Nanobody variants against a CENP-V/GFA domain-containing protein

The target is a CENP-V/GFA domain-containing protein, or possibly one domain of it. Its site combines strands, loops and a short helical stretch, with both charged and hydrophobic side chains exposed.

Target sequence: MSKTYSGSCHCGLIKFEVLADIDHLRECNCSICIRRGALNFRVPAENLTVLTPLENAVLYQWGSETAEDYFCPKCGILPFRKPSQLTKAEIEAGKIPFTGWAVNARCLSGLNISQIPIVKIDGASL

Starting nanobody: EVQLVESGGGLVQPGGSLTLSCAASGFTIRFRVVAWYRQAPGKKRELVAGINIEGNTKYMDSVKGRFTISRDNAKNSVYLQMNSLRAEDTAVYYCATKKDGSDYIDDESKFDLWGQGTLVTVSS

Structure prediction before any mutation:
Amino acid sequence: MSKTYSGSCHCGLIKFEVLADIDHLRECNCSICIRRGALNFRVPAENLTVLTPLENAVLYQWGSETAEDYFCPKCGILPFRKPSQLTKAEIEAGKIPFTGWAVNARCLSGLNISQIPIVKIDGASL
Amino acid sequence: EVQLVESGGGLVQPGGSLTLSCAASGFTIRFRVVAWYRQAPGKKRELVAGINIEGNTKYMDSVKGRFTISRDNAKNSVYLQMNSLRAEDTAVYYCATKKDGSDYIDDESKFDLWGQGTLVTVSS
């Protein structure tokens, strides 16, 4: 059942709402995800509403620069990221496309993460 | 016991339709990336279609618009609806899953559980 959740970074500079049915979380072992400690879930683009100006967040990109990681410059929290488009290499590797947001569940109010199943994502082998 | 069982294969005329089923037992299919692969005689096994945990799909170009992959979590199953079948679709069809939730499905070595396959023959 989809619910609307409120979310923020720690200091409140980034605030958002998300409509989601959160029945699993994604844990990726790639180099940035390990350091972030994030547990993400995916939503369609229309289901996330950033309440504060998006420019309050700093955009971080690395490697092929196909994803957009947004983090708070004051407190360092990364509440969400957006894949921008598939690279030629990703198409050739048979990637199932996803266009929308990956949201850090740890940034949400009122969510008991400990009761939600975790799916491992092997990003380190890609 | 953890297994996948395909069913629904058979003999069909060109232009016909079949529905393949892939039933999971011993685990929940809900949290798996699932793909259908096929192997024609004398050919390498090749990706046909895949579905991720969120329900997004990918198809090989030659089956787009004719084949539809879907998941029914209540029946713990994945389906491949095959329409407008052609002789070139003749193959053994396999369903496969992987524990890794990543969206990359064209590397069959990443899939850790495979069914035994179901034969689809398209001939007049």

Every statement about binding here rests on a prediction, and the structures too are computed rather than measured. Numbering runs sequentially along each chain, with no antibody scheme. Each variant is compared with the parent sequence, the best design up to that point.

Q: Asn56 in the binder's CDR2 only grazes target Ile96, Pro97 and Phe98. What does N56K do?

A: Computed binding goes down sharply. Lys56 rests against target Ile96, but binder Lys58 and Asp103 lose contact with that residue, and binder Tyr104 leaves target Ala93. The longer side chain may crowd its neighbours.

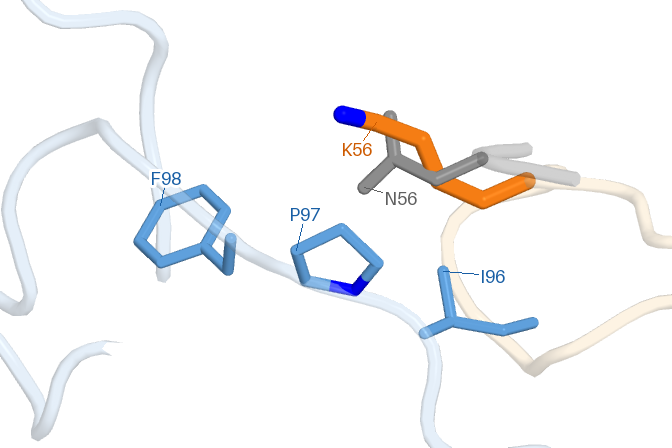
N56K beside target Ile96, Pro97 and Phe98, with the old side chain gray, the new one orange and target residues blue. Only one of the repeated predictions is pictured each time, with dashes for its possible hydrogen bonds; the discussion ignores those that don't recur across predictions.

Q: Lys99 in CDR3 lightly brushes target Val119 and Lys120. How does K99L fare?

A: It scores far below the parent sequence and cannot be placed reliably on the target. The lysine's faint contacts do not explain so large a loss.

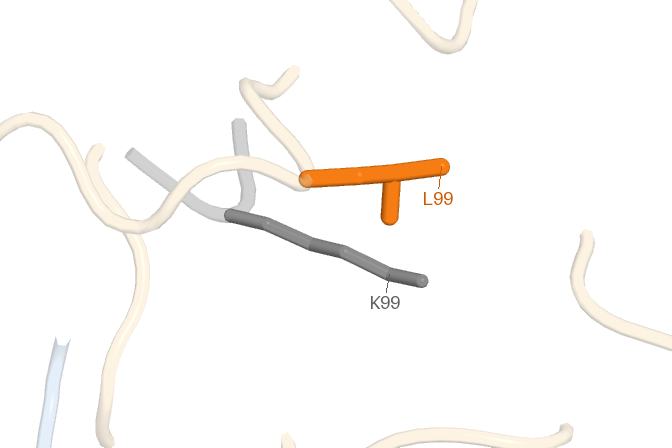
K99L, with no target residue near enough to draw.

Q: Asn52 in CDR2 lies against target Ile96. What follows from N52D?

A: The variant is predicted to bind much worse. Asp52 still meets Ile96, but binder Glu54 loses its salt bridge and packing with target Arg42, and binder Asp103 loses its backbone hydrogen bond to Ile96. Another negative charge may unsettle these acidic residues.

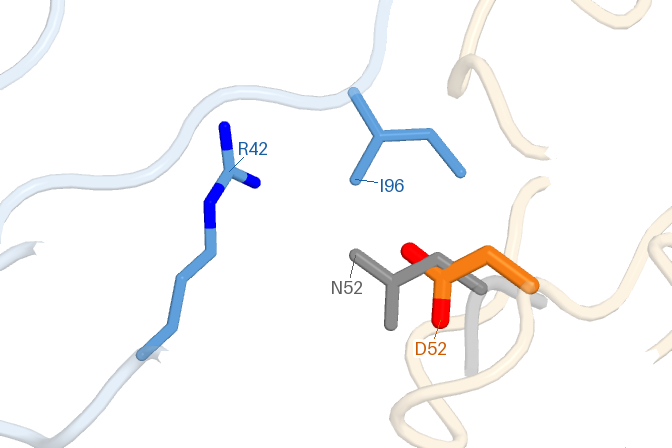
N52D with target Arg42 and Ile96.

Q: Ile105 in CDR3 touches target Ile96 and shares a backbone hydrogen bond with target Gly94. What does I105V change?

A: Computed binding goes up, and this variant becomes the parent sequence. Val105 keeps both interactions, so the contacts leave the gain unexplained. Perhaps the smaller branched side chain fits more easily.

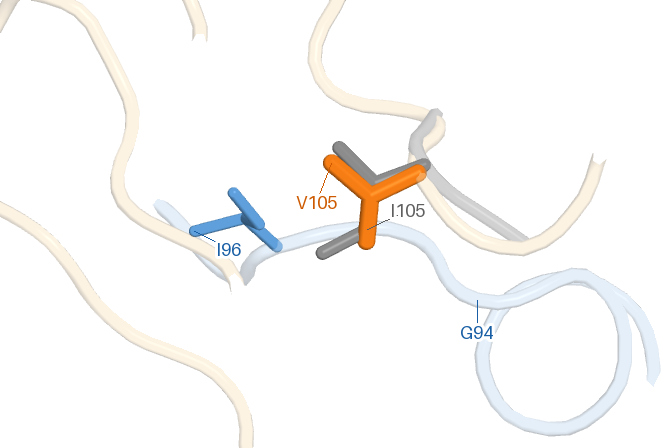
I105V with target Gly94 and Ile96.

Q: Tyr104 in CDR3 nestles against target Ala93, Lys95 and Leu126. How does Y104I compare?

A: It scores far below the parent sequence, with no dependable binding pose. Isoleucine is hydrophobic but probably cannot cover the surface that the aromatic ring spans.

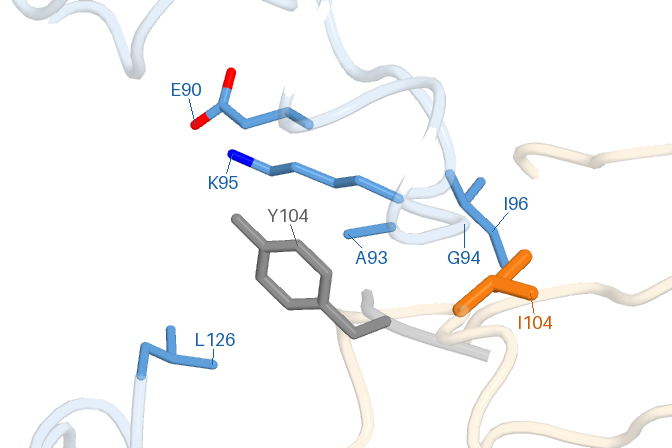
Y104I laid onto the earlier pose, with target residues including Glu90, Ala93, Lys95 and Leu126.

Q: Binder Val105 holds the backbone bond to target Gly94 and sits against target Ile96. What happens with V105Q?

A: Computed binding goes down steeply, and the model settles on no clear placement. A longer, polar side chain is likely a poor partner for Ile96, which both valine and isoleucine meet with hydrocarbon.

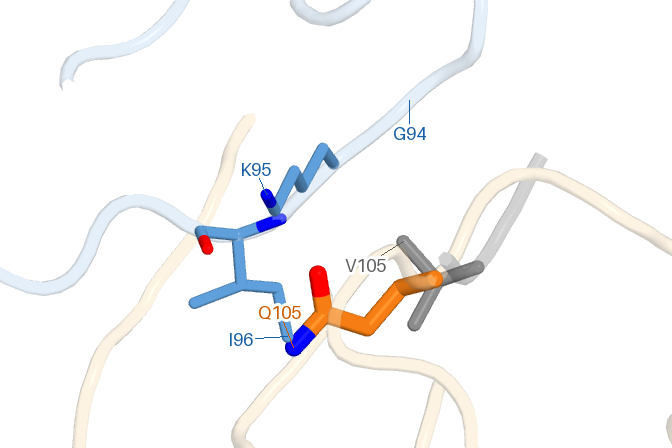
V105Q laid onto the earlier pose, beside target Gly94, Lys95 and Ile96.

Q: Binder Lys99 now just skims target Lys120. What is the effect of K99Y?

A: The variant is predicted to bind far worse, and its pose is uncertain. Since leucine and tyrosine both do badly, lysine's charge or flexibility may support the shape of CDR3.

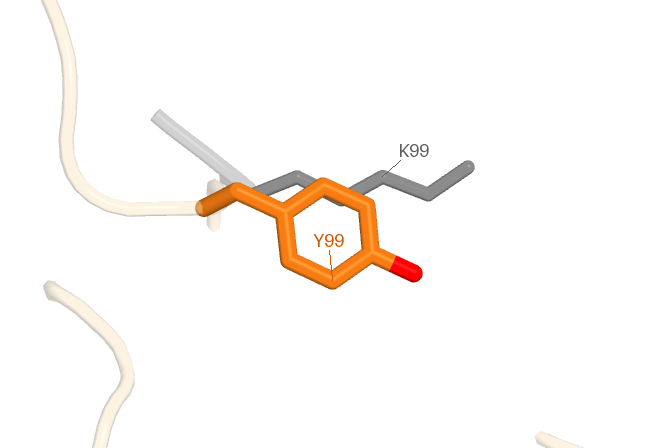
K99Y laid onto the earlier pose, with no target residue close enough to show.

Q: Binder Asn52 contacts target Ile96. Where does N52I rank?

A: It scores about level with the parent sequence and is not kept. Ile52 retains the contact. Binder Glu54, Asn56 and Asp106 gain contacts with target Phe98, Pro97 and Gly94 respectively, while binder Lys58 leaves Gly94 and binder Asp103 stops packing against Ile96. These shifts may cancel out.

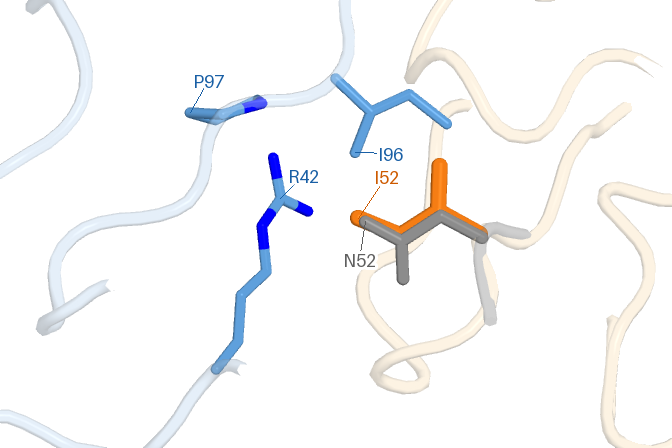
N52I with target Arg42, Ile96 and Pro97.

Q: Lys58 in CDR2 lies along target Gly94 and Ile96. What does K58S do?

A: Computed binding holds roughly steady, and Lys58 stays. Serine touches both residues and hydrogen-bonds to the Gly94 backbone, while binder Asp103 loses contact with target Lys95. A long, positive side chain seems unnecessary here.

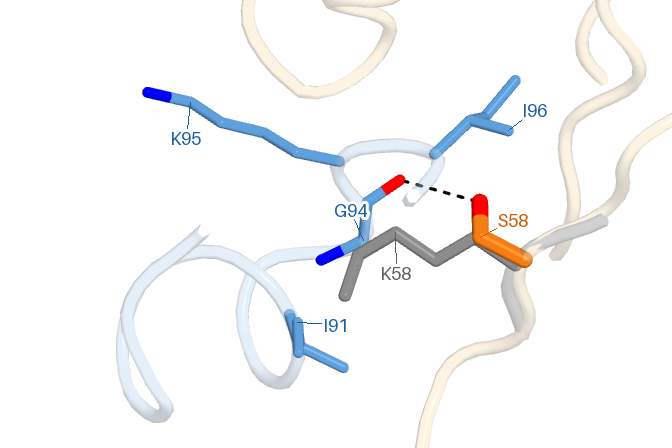
K58S with target Ile91, Gly94, Lys95 and Ile96.

Q: Binder Asn52 still rests on target Ile96. How does N52D fare with Val105 in the parent sequence?

A: It is predicted to bind worse. Yet Asp52 keeps the contact and forms a salt bridge with target Arg42, and binder Glu54 gains packing against target His24. As neutral isoleucine is tolerated, the cost of partly burying a charge may outweigh the new bridge.

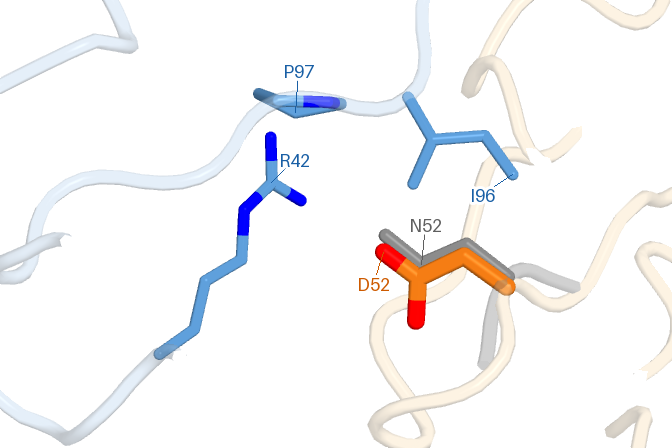
N52D with target Arg42, Ile96 and Pro97.

Q: Asp103 in CDR3 forms a salt bridge with target Arg42, touches target Lys95 and Ile96, and shares a backbone hydrogen bond with the latter. What comes of D103I?

A: Computed binding goes far down, leaving no trustworthy pose. Isoleucine cannot pair with the arginine's charge, and its branching may also disturb the backbone bond.

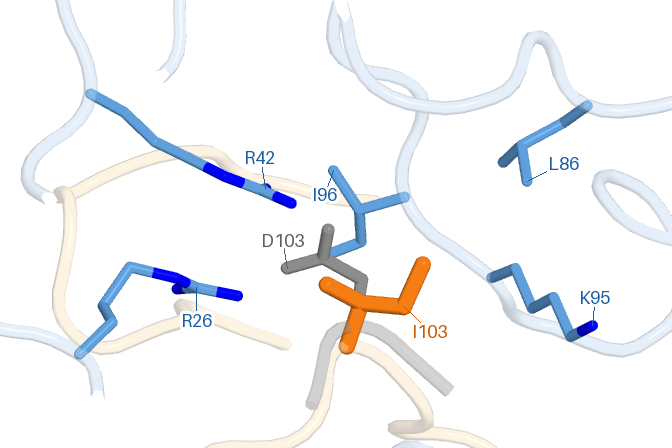
D103I with target Arg26, Arg42, Leu86, Lys95 and Ile96.

Q: Phe31 in CDR1 leans on target Asp23, His24 and Pro117. How does F31I compare?

A: It scores above the parent sequence and is carried forward. Ile31 keeps His24 and trades the other contacts for target Val119. A compact aliphatic side chain may match that valine better than a flat ring does.

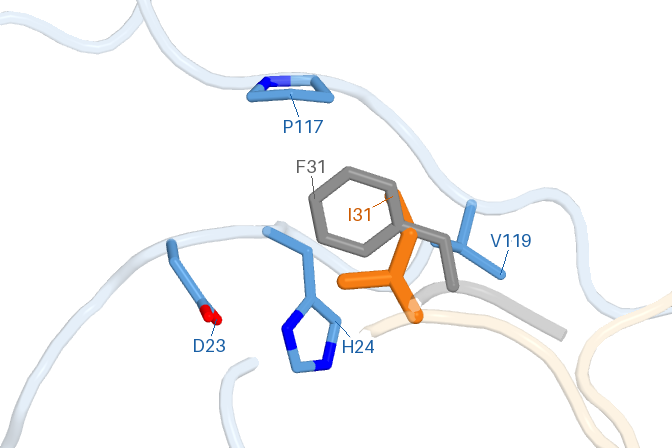
F31I with target Asp23, His24, Pro117 and Val119.

Q: Arg30 in CDR1 makes a salt bridge with target Asp23. What happens with R30K?

A: Predicted binding is essentially unchanged, so Arg30 remains. Lysine makes the same bridge, suggesting that either positive side chain serves.

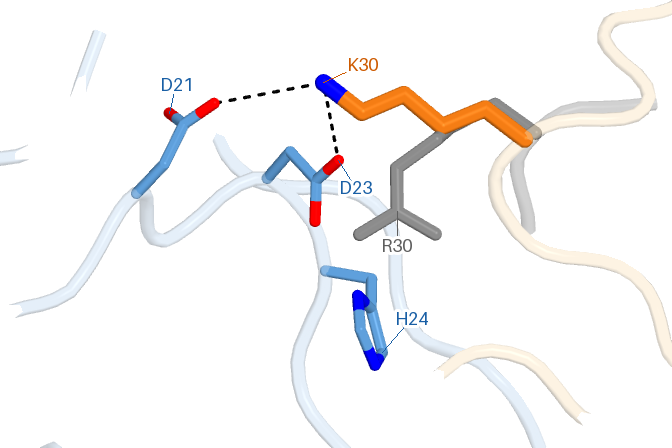
R30K with target Asp21, Asp23 and His24.

Q: Binder Tyr104 covers target Ala93, Lys95 and Leu126. What does Y104L do?

A: The variant is predicted to bind much worse. Leu104 makes only glancing contact with target Ala93, Gly94 and Lys95. Together with Y104I, this suggests that the position needs tyrosine's reach and breadth.

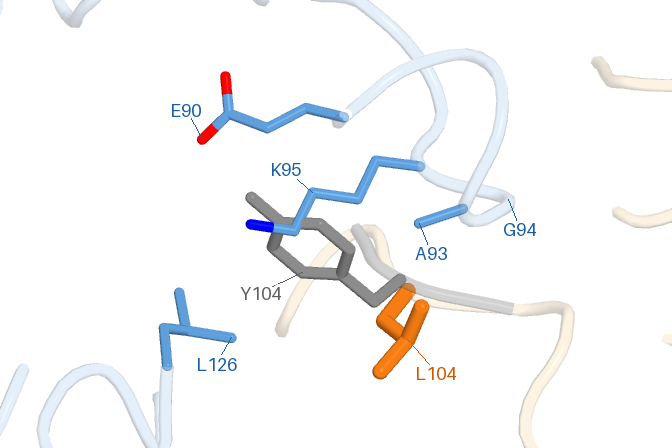
Y104L with target Glu90, Ala93, Gly94, Lys95 and Leu126.

Q: Asp106 in CDR3 sits against target Gly94. What follows from D106G?

A: Computed binding goes up, and the edit joins the parent sequence. Gly106 forms a backbone hydrogen bond with target Ala93, and binder Tyr104 gains a hydrogen bond to target Glu90. Removing the acidic side chain may let the loop settle closer.

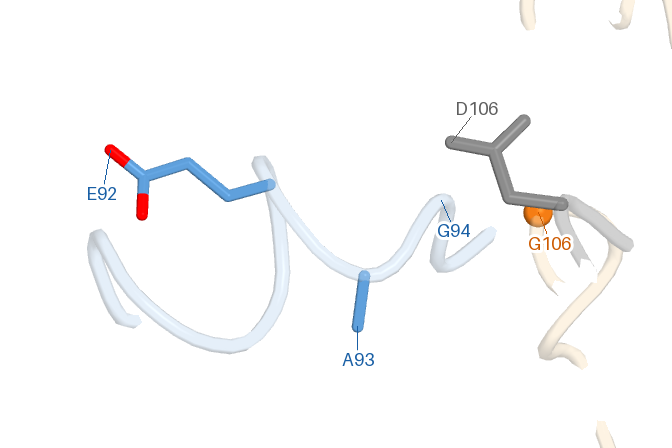
D106G with target Glu92, Ala93 and Gly94.

Q: Binder Gly106 bonds to target Ala93, backbone to backbone. Where does G106R rank?

A: It scores about the same as the parent sequence, which keeps glycine. Arg106 hydrogen-bonds to the backbone of target Glu92 instead. Because a large residue fits, the earlier gain may owe more to losing aspartate than to glycine's small size.

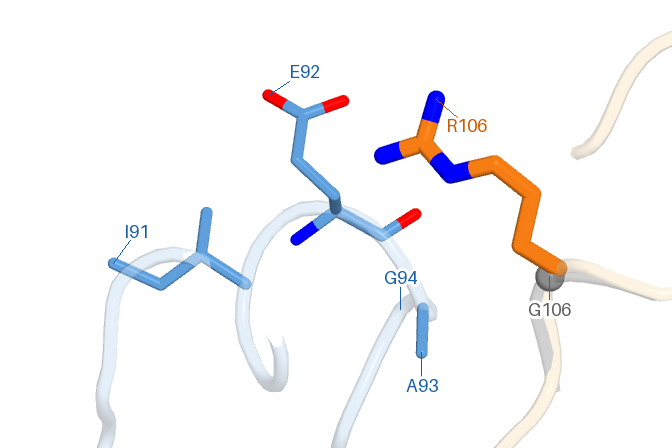
G106R with target Ile91, Glu92, Ala93 and Gly94.

The best design combines F31I, I105V and D106G. It is predicted to bind far better than the start, with a confidently modelled interface.

Final sequence: EVQLVESGGGLVQPGGSLTLSCAASGFTIRIRVVAWYRQAPGKKRELVAGINIEGNTKYMDSVKGRFTISRDNAKNSVYLQMNSLRAEDTAVYYCATKKDGSDYVGDESKFDLWGQGTLVTVSS

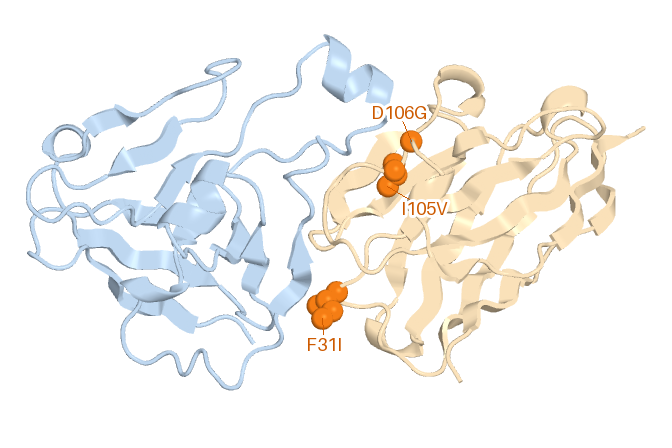
The final complex, with the target pale blue, the binder pale orange and side chains that differ from the start as orange spheres.

The predictions favor a binder whose CDR3 makes backbone hydrogen bonds along the target stretch from Ala93 to Ile96. They prefer aspartate at binder position 103 to pair with target Arg42, tyrosine at 104 to reach target Glu90 and Leu126, a small branched hydrophobe at 105, and glycine or arginine at 106. In CDR1, they favor isoleucine at 31 against target His24 and Val119, and accept either arginine or lysine at 30 opposite target Asp23. Binder Glu54 pairs with target Arg26 and Arg42, and binder Asp100 and Gly101 bond to the target backbone at Asp122 and Lys120, though no variant tests these positions.

Binder position 58 tolerates serine, and 52 accepts neutral asparagine or isoleucine. The changes to avoid, on these predictions, are aspartate at 52, lysine at 56, isoleucine at 103, an aliphatic residue at 104, glutamine at 105, and a bulky uncharged replacement for Lys99, however little that lysine seems to touch.